# Editing a nanobody against a PRC-barrel protein

The target is a PRC-barrel domain-containing protein from Phyllobacteriaceae: MKSMSLVLAAAALASLSNVASAQTSTWVEVDDKTMVAPFNVDADRLEDMDVHNAAGQKIGEIEDVIGTDRAAATALVVDFDDQAGFGDRDDIIVPIERFSLDGVKLVLKDDAATVAAYEVYKD

The starting nanobody, numbered sequentially along its chain: QVQLQESGGGLVQAGGSLRLSCAASGSILSILIMGWYRQAPGKEREFVATITDGGNTRYADSVKGRFTISRDNAKNTVYLQMNSLKPEDTAVYYCAVLGRPRSSGGRYLNYWGQGTQVTVSS

This is the structural model for those sequences.
């Protein structure tokens, strides 16, 4: 702790209020052979899947499987189709719990309004 | 192009058994998931069971304990053993796969069979 020198009284506040600036977690691609537990499919194969809405219509493709650790997937990167009603949005980070593997289709539960709040994945 | 051929449907008395088969053919690199859906008259198509190429299975609650899915990866064939059949199981049963044809550029696509009728009489 650089000791940071500066100040004490609000020191606790500084550490707490630095949540945004302390976003030191970076997204990393999960290793290809890592099993993505909710789906029982490894990351390599999951990356080759289409994404569907609850009606079974294709809305995009999985571009990547990511997490804060190469060994544990926590989000999927989705490249949404232009005409799917999600806007022209590529490379959106969607939390993994928002998907389900419904039979032979990977389904996203969220609608376009919810997805609009998610962040863009930058390599 | 991947083609799916179902067989094994028919008429059976309640409490009886049937075994459905579905063979996938064509220019196939790999098949990740094989499974069964069904559609009863006047109802939406519903999930029945799936099995991955590693043998992981999933079942609809309505069939757990009565139906068993299996597959033969060498023959690209999926089976559904249906025991303790009930009139409520009457439906057209569709084979479904998630697979990579040789022409897909590596992407997984869905393929569906034509369906086979299962009728369970009381």
């Amino acid at each position: 702790m650089k000791s940071m020198s500066l100040v004490l009284a609000a020191a606790a506040l500084a550490s707490l209020s630095n949540v945004a600036s302390a976003q030191t977690s970076t997204w990393v691609e999960v290793d290809d052979k890592t099993m993505v537990a909710p789906f029982n499919v490894d990351a390599d194969r999951l990356e080759d899947m289409d994404v569907h809405n609850a009606a079974g219509q294709k809305i995009g493709e999985i571009e990547d499987v990511i997490g804060t650790d190469r060994a544990a997937a926590t989000a999927l990167v989705v490249d949404f189709d232009d005409q799917a009603g999600f806007g022209d949005r590529d490379d959106i980070i969607v939390p993994i719990e928002r998907f389900s593997l419904d039979g032979v289709k990977l389904v996203l539960k969220d609608d376009a309004a919810t997805v609009a709040a998610y962040e863009v994945y930058k390599d | 192009q991947v083609q799916l051929q179902e067989s094994g449907g028919g008429l059976v008395q309640a409490g009886g058994s049937l075994r459905l088969s579905c063979a996938a053919s064509g220019s196939i690199l790999s098949i990740l998931i094989m499974g069964w859906y069904r559609q009863a008259p006047g109802k939406e198509r519903e999930f029945v069971a799936t099995i991955t190429d590693g043998g992981n299975t999933r079942y609809a609650d309505s069939v757990k304990g009565r139906f068993t899915i299996s597959r033969d990866n060498a023959k690209n064939t999926v089976y559904l053993q249906m025991n303790s059949l009930k009139p409520e199981d009457t439906a057209v049963y569709y084979c479904a796969v998630l697979g990579r044809p040789r022409s897909s550029g590596g992407r997984y696509l869905n393929y569906w069979g034509q369906g086979t009728q299962v009728t369970v009489s009381s």

All structures and binding outcomes here are computed predictions, with no affinity measurements behind them.

## 1. What do I33L, A96G and Y108K do?

The variant ranks far lower than the starting design, and its placement on the target becomes uncertain. Originally, binder Ile33 (CDR1) and Ala96 (CDR3) touch target Val104, while Tyr108 (CDR3) rests against the target's helical Arg45 and Asp48. Glycine removes a nonpolar contact and lysine may repel Arg45, so either could contribute.

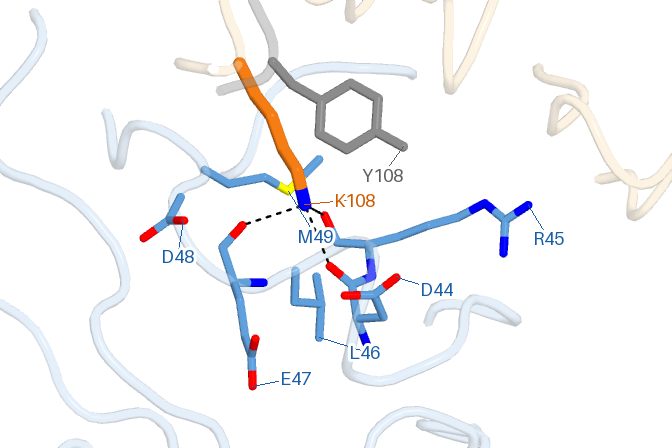
Y108K near target Arg45 and Asp48, with the old side chain gray, the new one orange and target residues blue. Dashes in these pictures mark polar contacts in a single prediction; the text counts only contacts that most of the models share.

## 2. How do R58L and Y108V fare?

The predicted effect is strongly negative, with no reliable docking. Binder Arg58 (CDR2) hydrogen-bonds to the backbone of target Leu101, which leucine's side chain cannot do. Valine at binder position 108 may also be too short to cover the target helix.

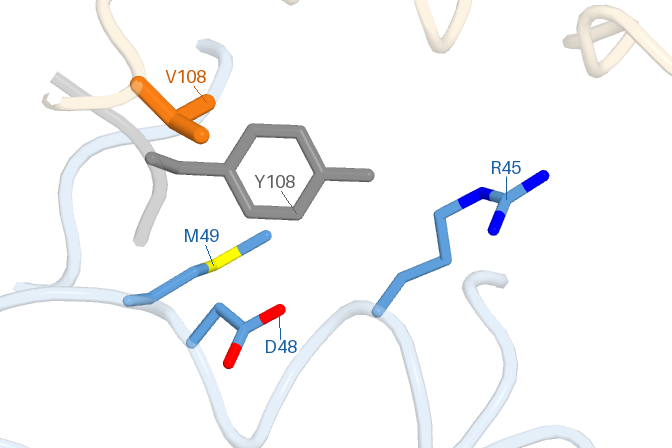
Y108V beside target Arg45, Asp48 and Met49.

## 3. What comes of adding aromatic rings?

L32F, D53Y and L98F rank far lower, leaving the binding mode unresolved. Binder Leu32 (CDR1) sits against target Val41 and Arg45, and Leu98 (CDR3) against target Met49. Rings may crowd these spots, while tyrosine cannot reproduce the salt bridge from binder Asp53 (CDR2) to target Arg45.

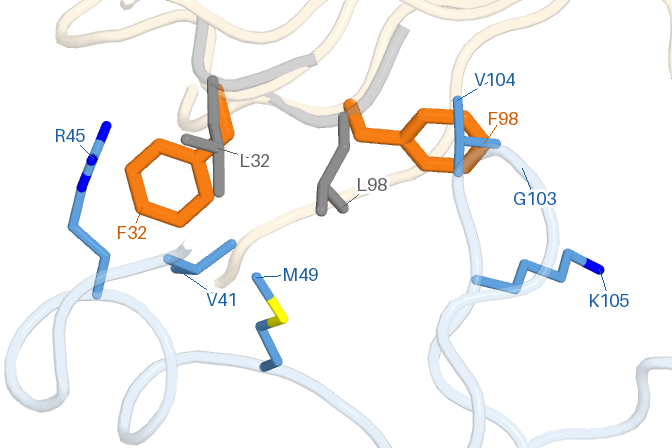
L32F and L98F, laid onto the earlier pose, near target Val41, Arg45 and Met49.

## 4. What happens when the arginines are redistributed?

R58L, R107Y and N110R have a large negative predicted effect, and no convincing complex emerges. In CDR3, binder Arg107 pairs with target Asp50, and Asn110 touches target Lys105. The edits remove that charge pair and may put like charges together.

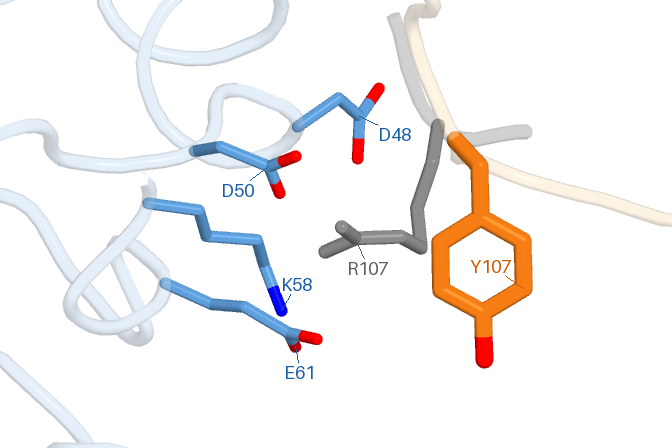
R107Y, laid onto the earlier pose, near target Asp48, Asp50 and Glu61.

## 5. What about two neighboring edits in CDR3?

With R107N and L109M, the design ranks far lower and its docking is uncertain. Binder Leu109 has no consistent target contact, so the likelier cause is losing Arg107's charge and reach toward target Asp50 and Glu61.

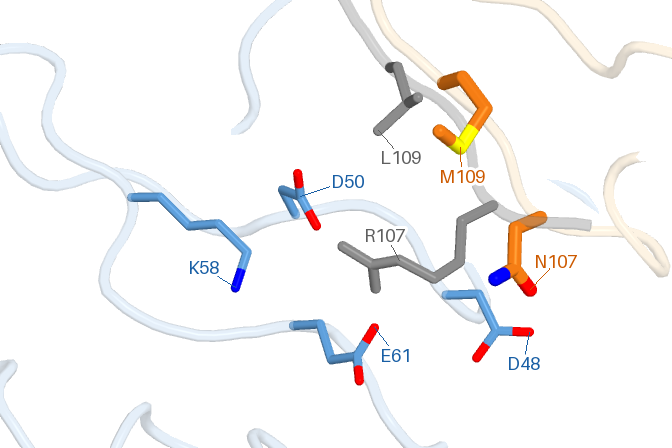
R107N and L109M, with target Asp48, Asp50 and Glu61.

## 6. How do T50S, Y108K and N110H combine?

Their predicted effect is strongly negative, without a dependable pose. Binder Thr50 (CDR2) touches target Gly103, and Asn110 hydrogen-bonds to the backbone of target Val104. Lysine again replaces the ring beside target Arg45, making it a suspect, though it is never tested alone.

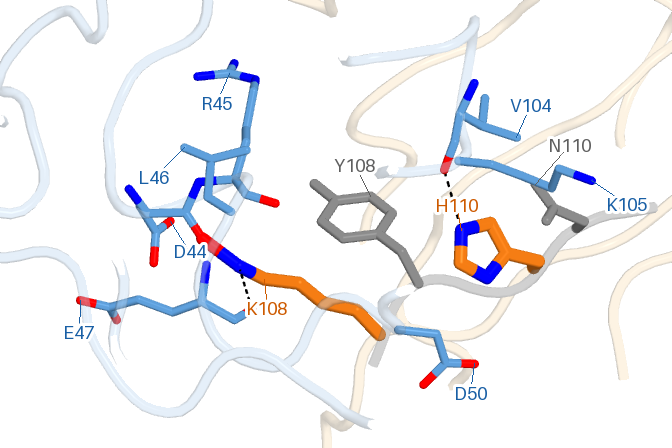
Y108K and N110H near target Arg45, Val104 and Lys105.

## 7. Where do N56Y, G106N and R107H lead?

The variant ranks lower. Binder Tyr56 (CDR2) keeps the contact with target Asn40, and position 106 (CDR3) still only grazes target Asp48. Binder His107 touches target Glu61 and hydrogen-bonds to the Asp48 backbone, but the salt bridge to Asp50 disappears. That loss plausibly explains the decline.

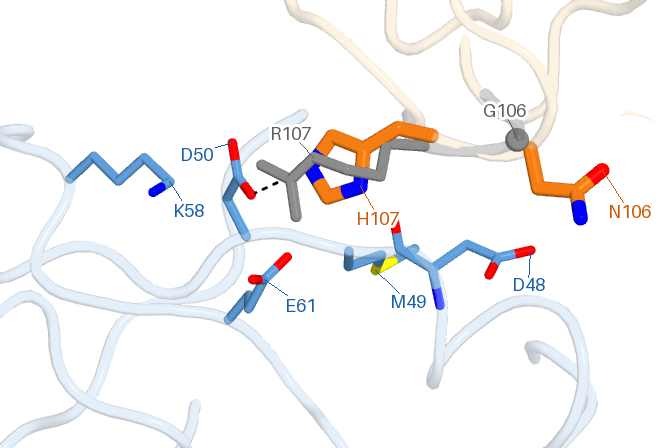
R107H and G106N near target Asp48, Asp50 and Glu61.

## 8. What does replacing a pair of leucines do?

L32E and L98I rank far lower, with no trustworthy placement. Glutamate could pair with target Arg45, but it also brings charge against nonpolar Val41. Isoleucine branches closer to the backbone than leucine and may fit differently against target Met49.

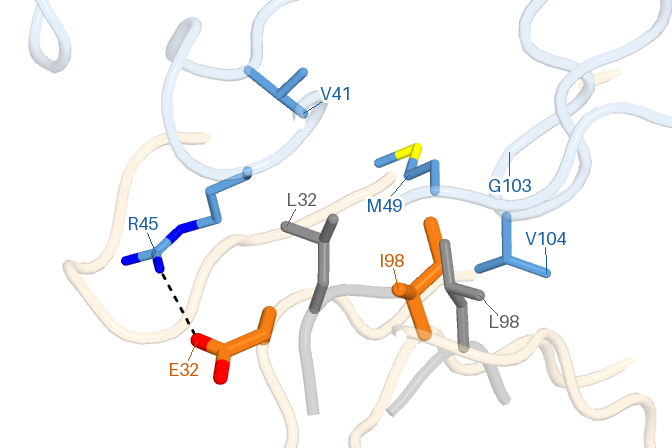
L98I and L32E beside target Val41, Arg45 and Met49.

## 9. How do smaller side chains behave in CDR3?

For L98A and R100G, the predicted effect is strongly negative and the pose doubtful. Alanine probably falls short of target Met49, while glycine gives up binder Arg100's salt bridge to target Asp48 and may loosen the loop.

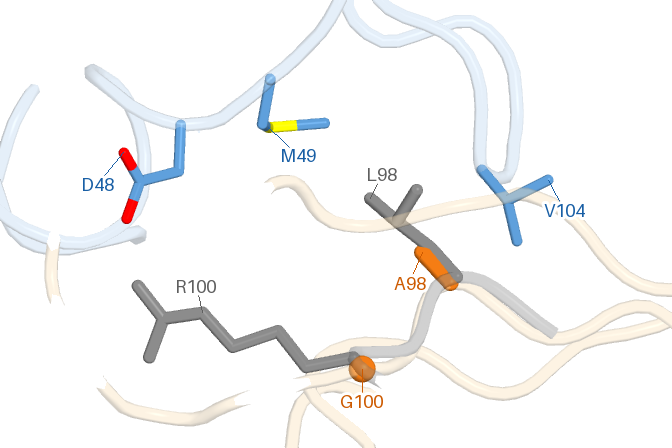
L98A and R100G near target Asp48, Met49 and Val104.

## 10. What do T50S, R58S and R100Y do?

This variant ranks higher and becomes the working design. Binder Ser50 only brushes target Gly103, Ser58 loses the hydrogen bond to target Leu101, and Tyr100 lies against target Asp48 without the former salt bridge. These thinner contacts do not explain the gain, but they suggest that neither arginine is essential.

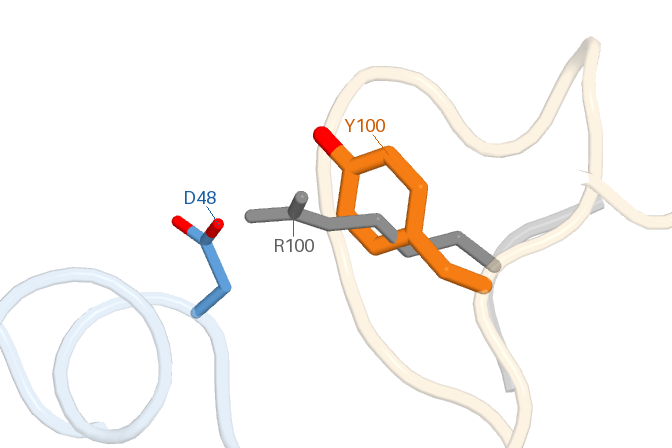
R100Y beside target Asp48.

## 11. How do L98F and Y108P fare?

They rank far lower than the working design, and docking becomes unreliable. Binder Tyr108 now hydrogen-bonds to target Arg45 and still makes a backbone-to-backbone hydrogen bond with Asp48. Proline lacks an amide hydrogen and constrains the loop, which could disturb that arrangement. Phenylalanine may also crowd target Met49.

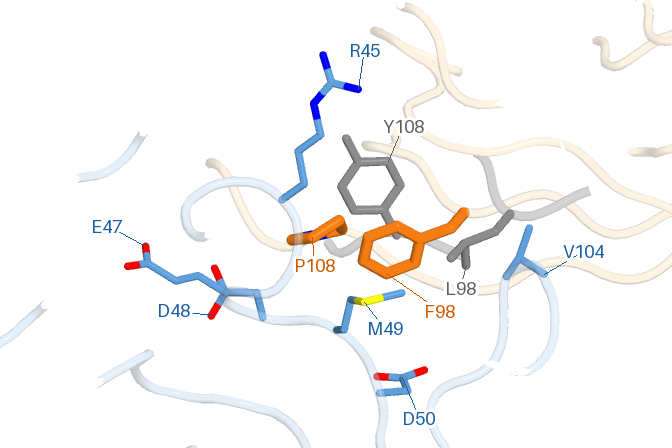
Y108P and L98F near target Arg45, Asp48 and Met49.

## 12. What comes of Y108L and N110V?

The predicted effect is positive, and both edits join the working design. Binder Leu108 loses the hydrogen bond to target Arg45 but still touches it, keeps the backbone bond to Asp48 and reaches Met49. Binder Val110 trades its predecessor's backbone hydrogen bond and Lys105 contact for nonpolar contact with target Val104.

Nearby, binder Leu98 gains contact with target Val104, while Tyr100 meets target Arg45 and hydrogen-bonds to Asp48. Together, the edits seem to build a snugger hydrophobic cluster.

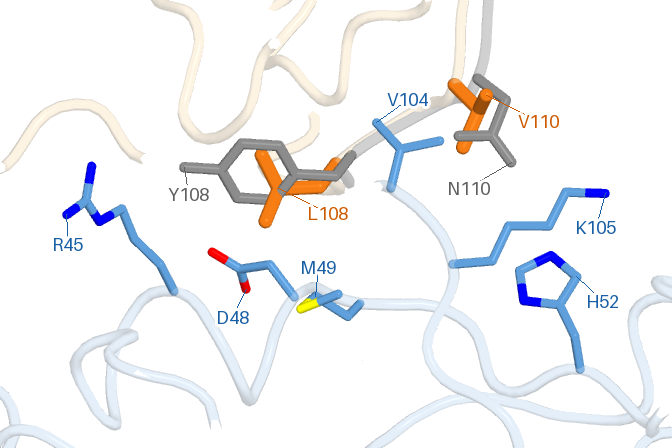
Y108L and N110V near target Arg45, Met49 and Val104.

## 13. What happens with I33P and L98F?

The design ranks far lower, with no clear binding mode. Proline may reshape CDR1 where binder Ile33 covers target Leu101 and Val104. Every variant carrying Phe98 fares badly, hinting at limited room by target Met49, although other edits always accompany it.

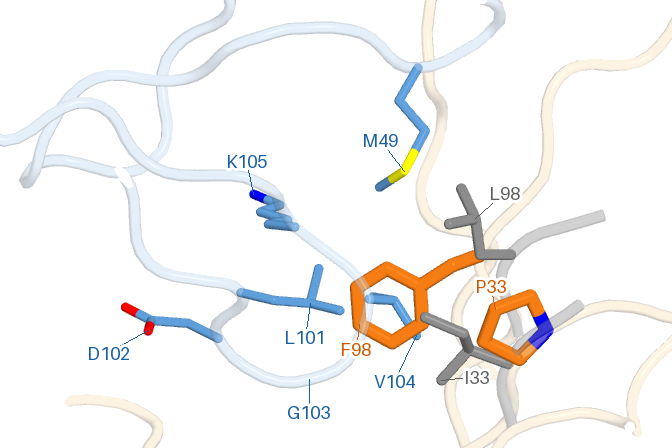
I33P and L98F, laid onto the earlier pose, near target Met49, Leu101 and Val104.

## 14. How do I33Y, S50T and R107M combine?

The predicted effect is strongly negative, and the complex is poorly defined. In the working design, binder Arg107 forms salt bridges with target Asp50 and Glu61 and hydrogen-bonds to the backbone of Asp48 and Met49. Methionine's side chain can replace none of these bonds. Tyr33 may also be too bulky, whereas Thr50 merely restores the starting residue.

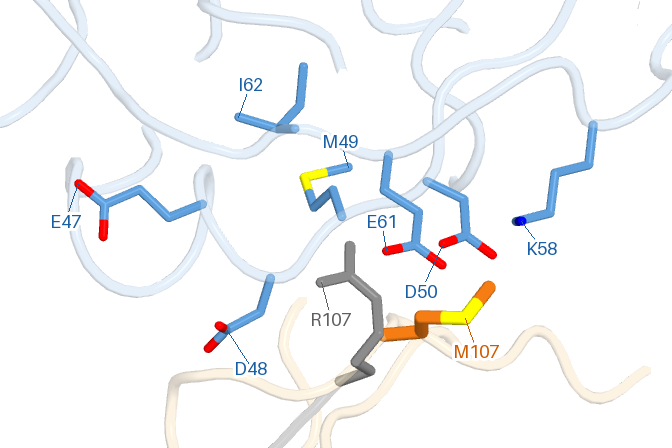
R107M, laid onto the earlier pose, near target Asp48, Asp50 and Glu61.

## 15. Where do L32Y, G106L and L108Y lead?

They rank lower than the working design. Contact with target Met49 shifts from binder position 108 to Tyr32, while Leu106 only skims target Asp48. Binder Ile33, Asn56 and Tyr100 lose touch with target Leu101, Asn40 and Arg45, respectively, suggesting that the added bulk nudges the nanobody out of place.

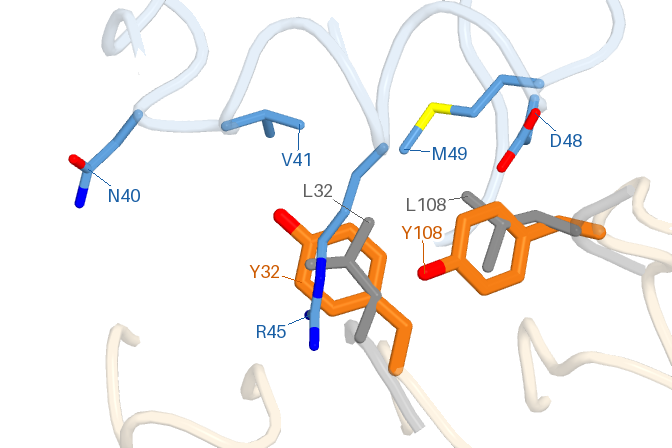
L108Y and L32Y near target Val41, Arg45 and Met49.

## 16. What do Y100R and V110L do?

Their predicted effect is negative. Binder Arg100 regains its salt bridge to target Asp48 but lacks tyrosine's contact with Arg45. Binder Leu110 reaches target Lys105 as well as Val104, yet Leu98 loses Val104. The recovered charge pair apparently does not make up for the altered fit.

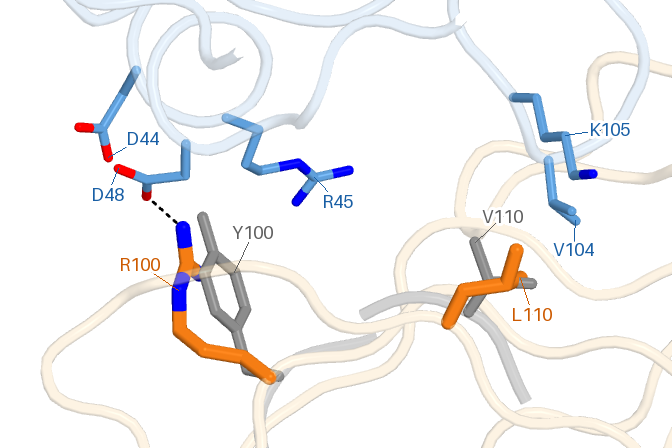
Y100R and V110L near target Asp48, Val104 and Lys105.

## 17. What about S50G, D53N and L108V?

This variant ranks far lower and cannot be placed with confidence. Glycine removes the side chain facing target Gly103, and asparagine removes the charge that pairs with target Arg45. Valine may be too short to span the target's Arg45, Asp48 and Met49, consistent with trial 2.

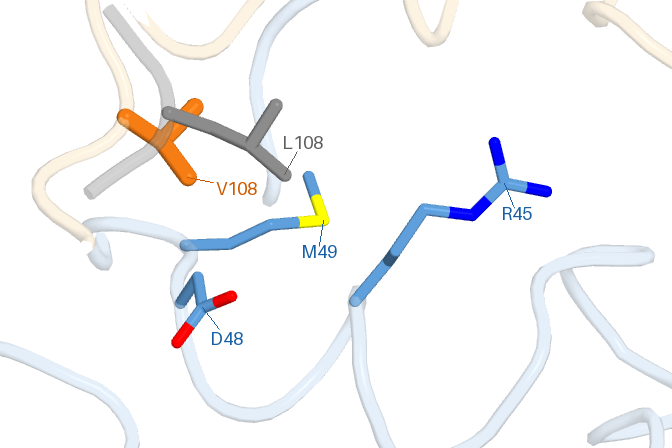
L108V, laid onto the earlier pose, near target Arg45, Asp48 and Met49.

## What does this target want from a binder?

The best design comes from trial 12 and carries T50S, R58S, R100Y, Y108L and N110V. It ranks higher than the start and has a confidently predicted interface.

Its sequence is: QVQLQESGGGLVQAGGSLRLSCAASGSILSILIMGWYRQAPGKEREFVASITDGGNTSYADSVKGRFTISRDNAKNTVYLQMNSLKPEDTAVYYCAVLGYPRSSGGRLLVYWGQGTQVTVSS

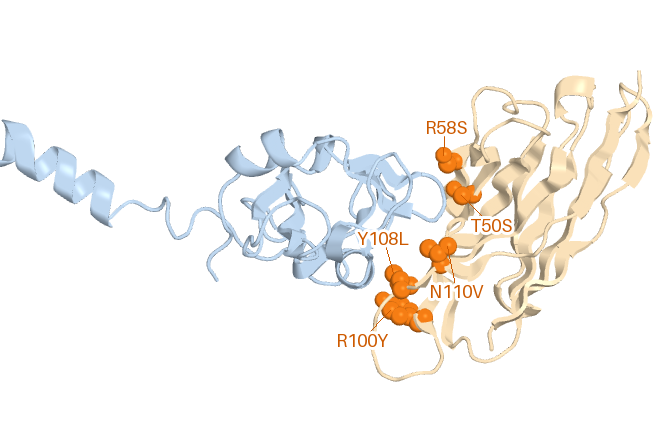
The final complex, with the target pale blue, the binder pale orange and the changed side chains as orange spheres.

The predictions favor medium-sized nonpolar side chains around target Met49, Leu101 and Val104, supplied by binder Ile33, Leu98, Leu108 and Val110, with small Ala96 alongside. In the framework, binder Tyr37 hydrogen-bonds to the backbone of target Asp102 and Val104, while Phe47 joins CDR2's Ser50 against target Gly103.

Along the target's helix, they favor binder Leu32 and Tyr100 against Arg45, with Leu108 keeping its backbone bond to Asp48. Charge appears most useful at binder Asp53, opposite target Arg45, and at Arg107, opposite target Asp50 and Glu61. Binder positions 58 and 100 can do without arginine.

The predictions discourage replacing binder Arg107, neutralizing Asp53, changing Leu32, Ile33 or Leu98, and putting lysine, valine or proline at position 108. Because every trial combines edits, these preferences remain inferences about individual residues.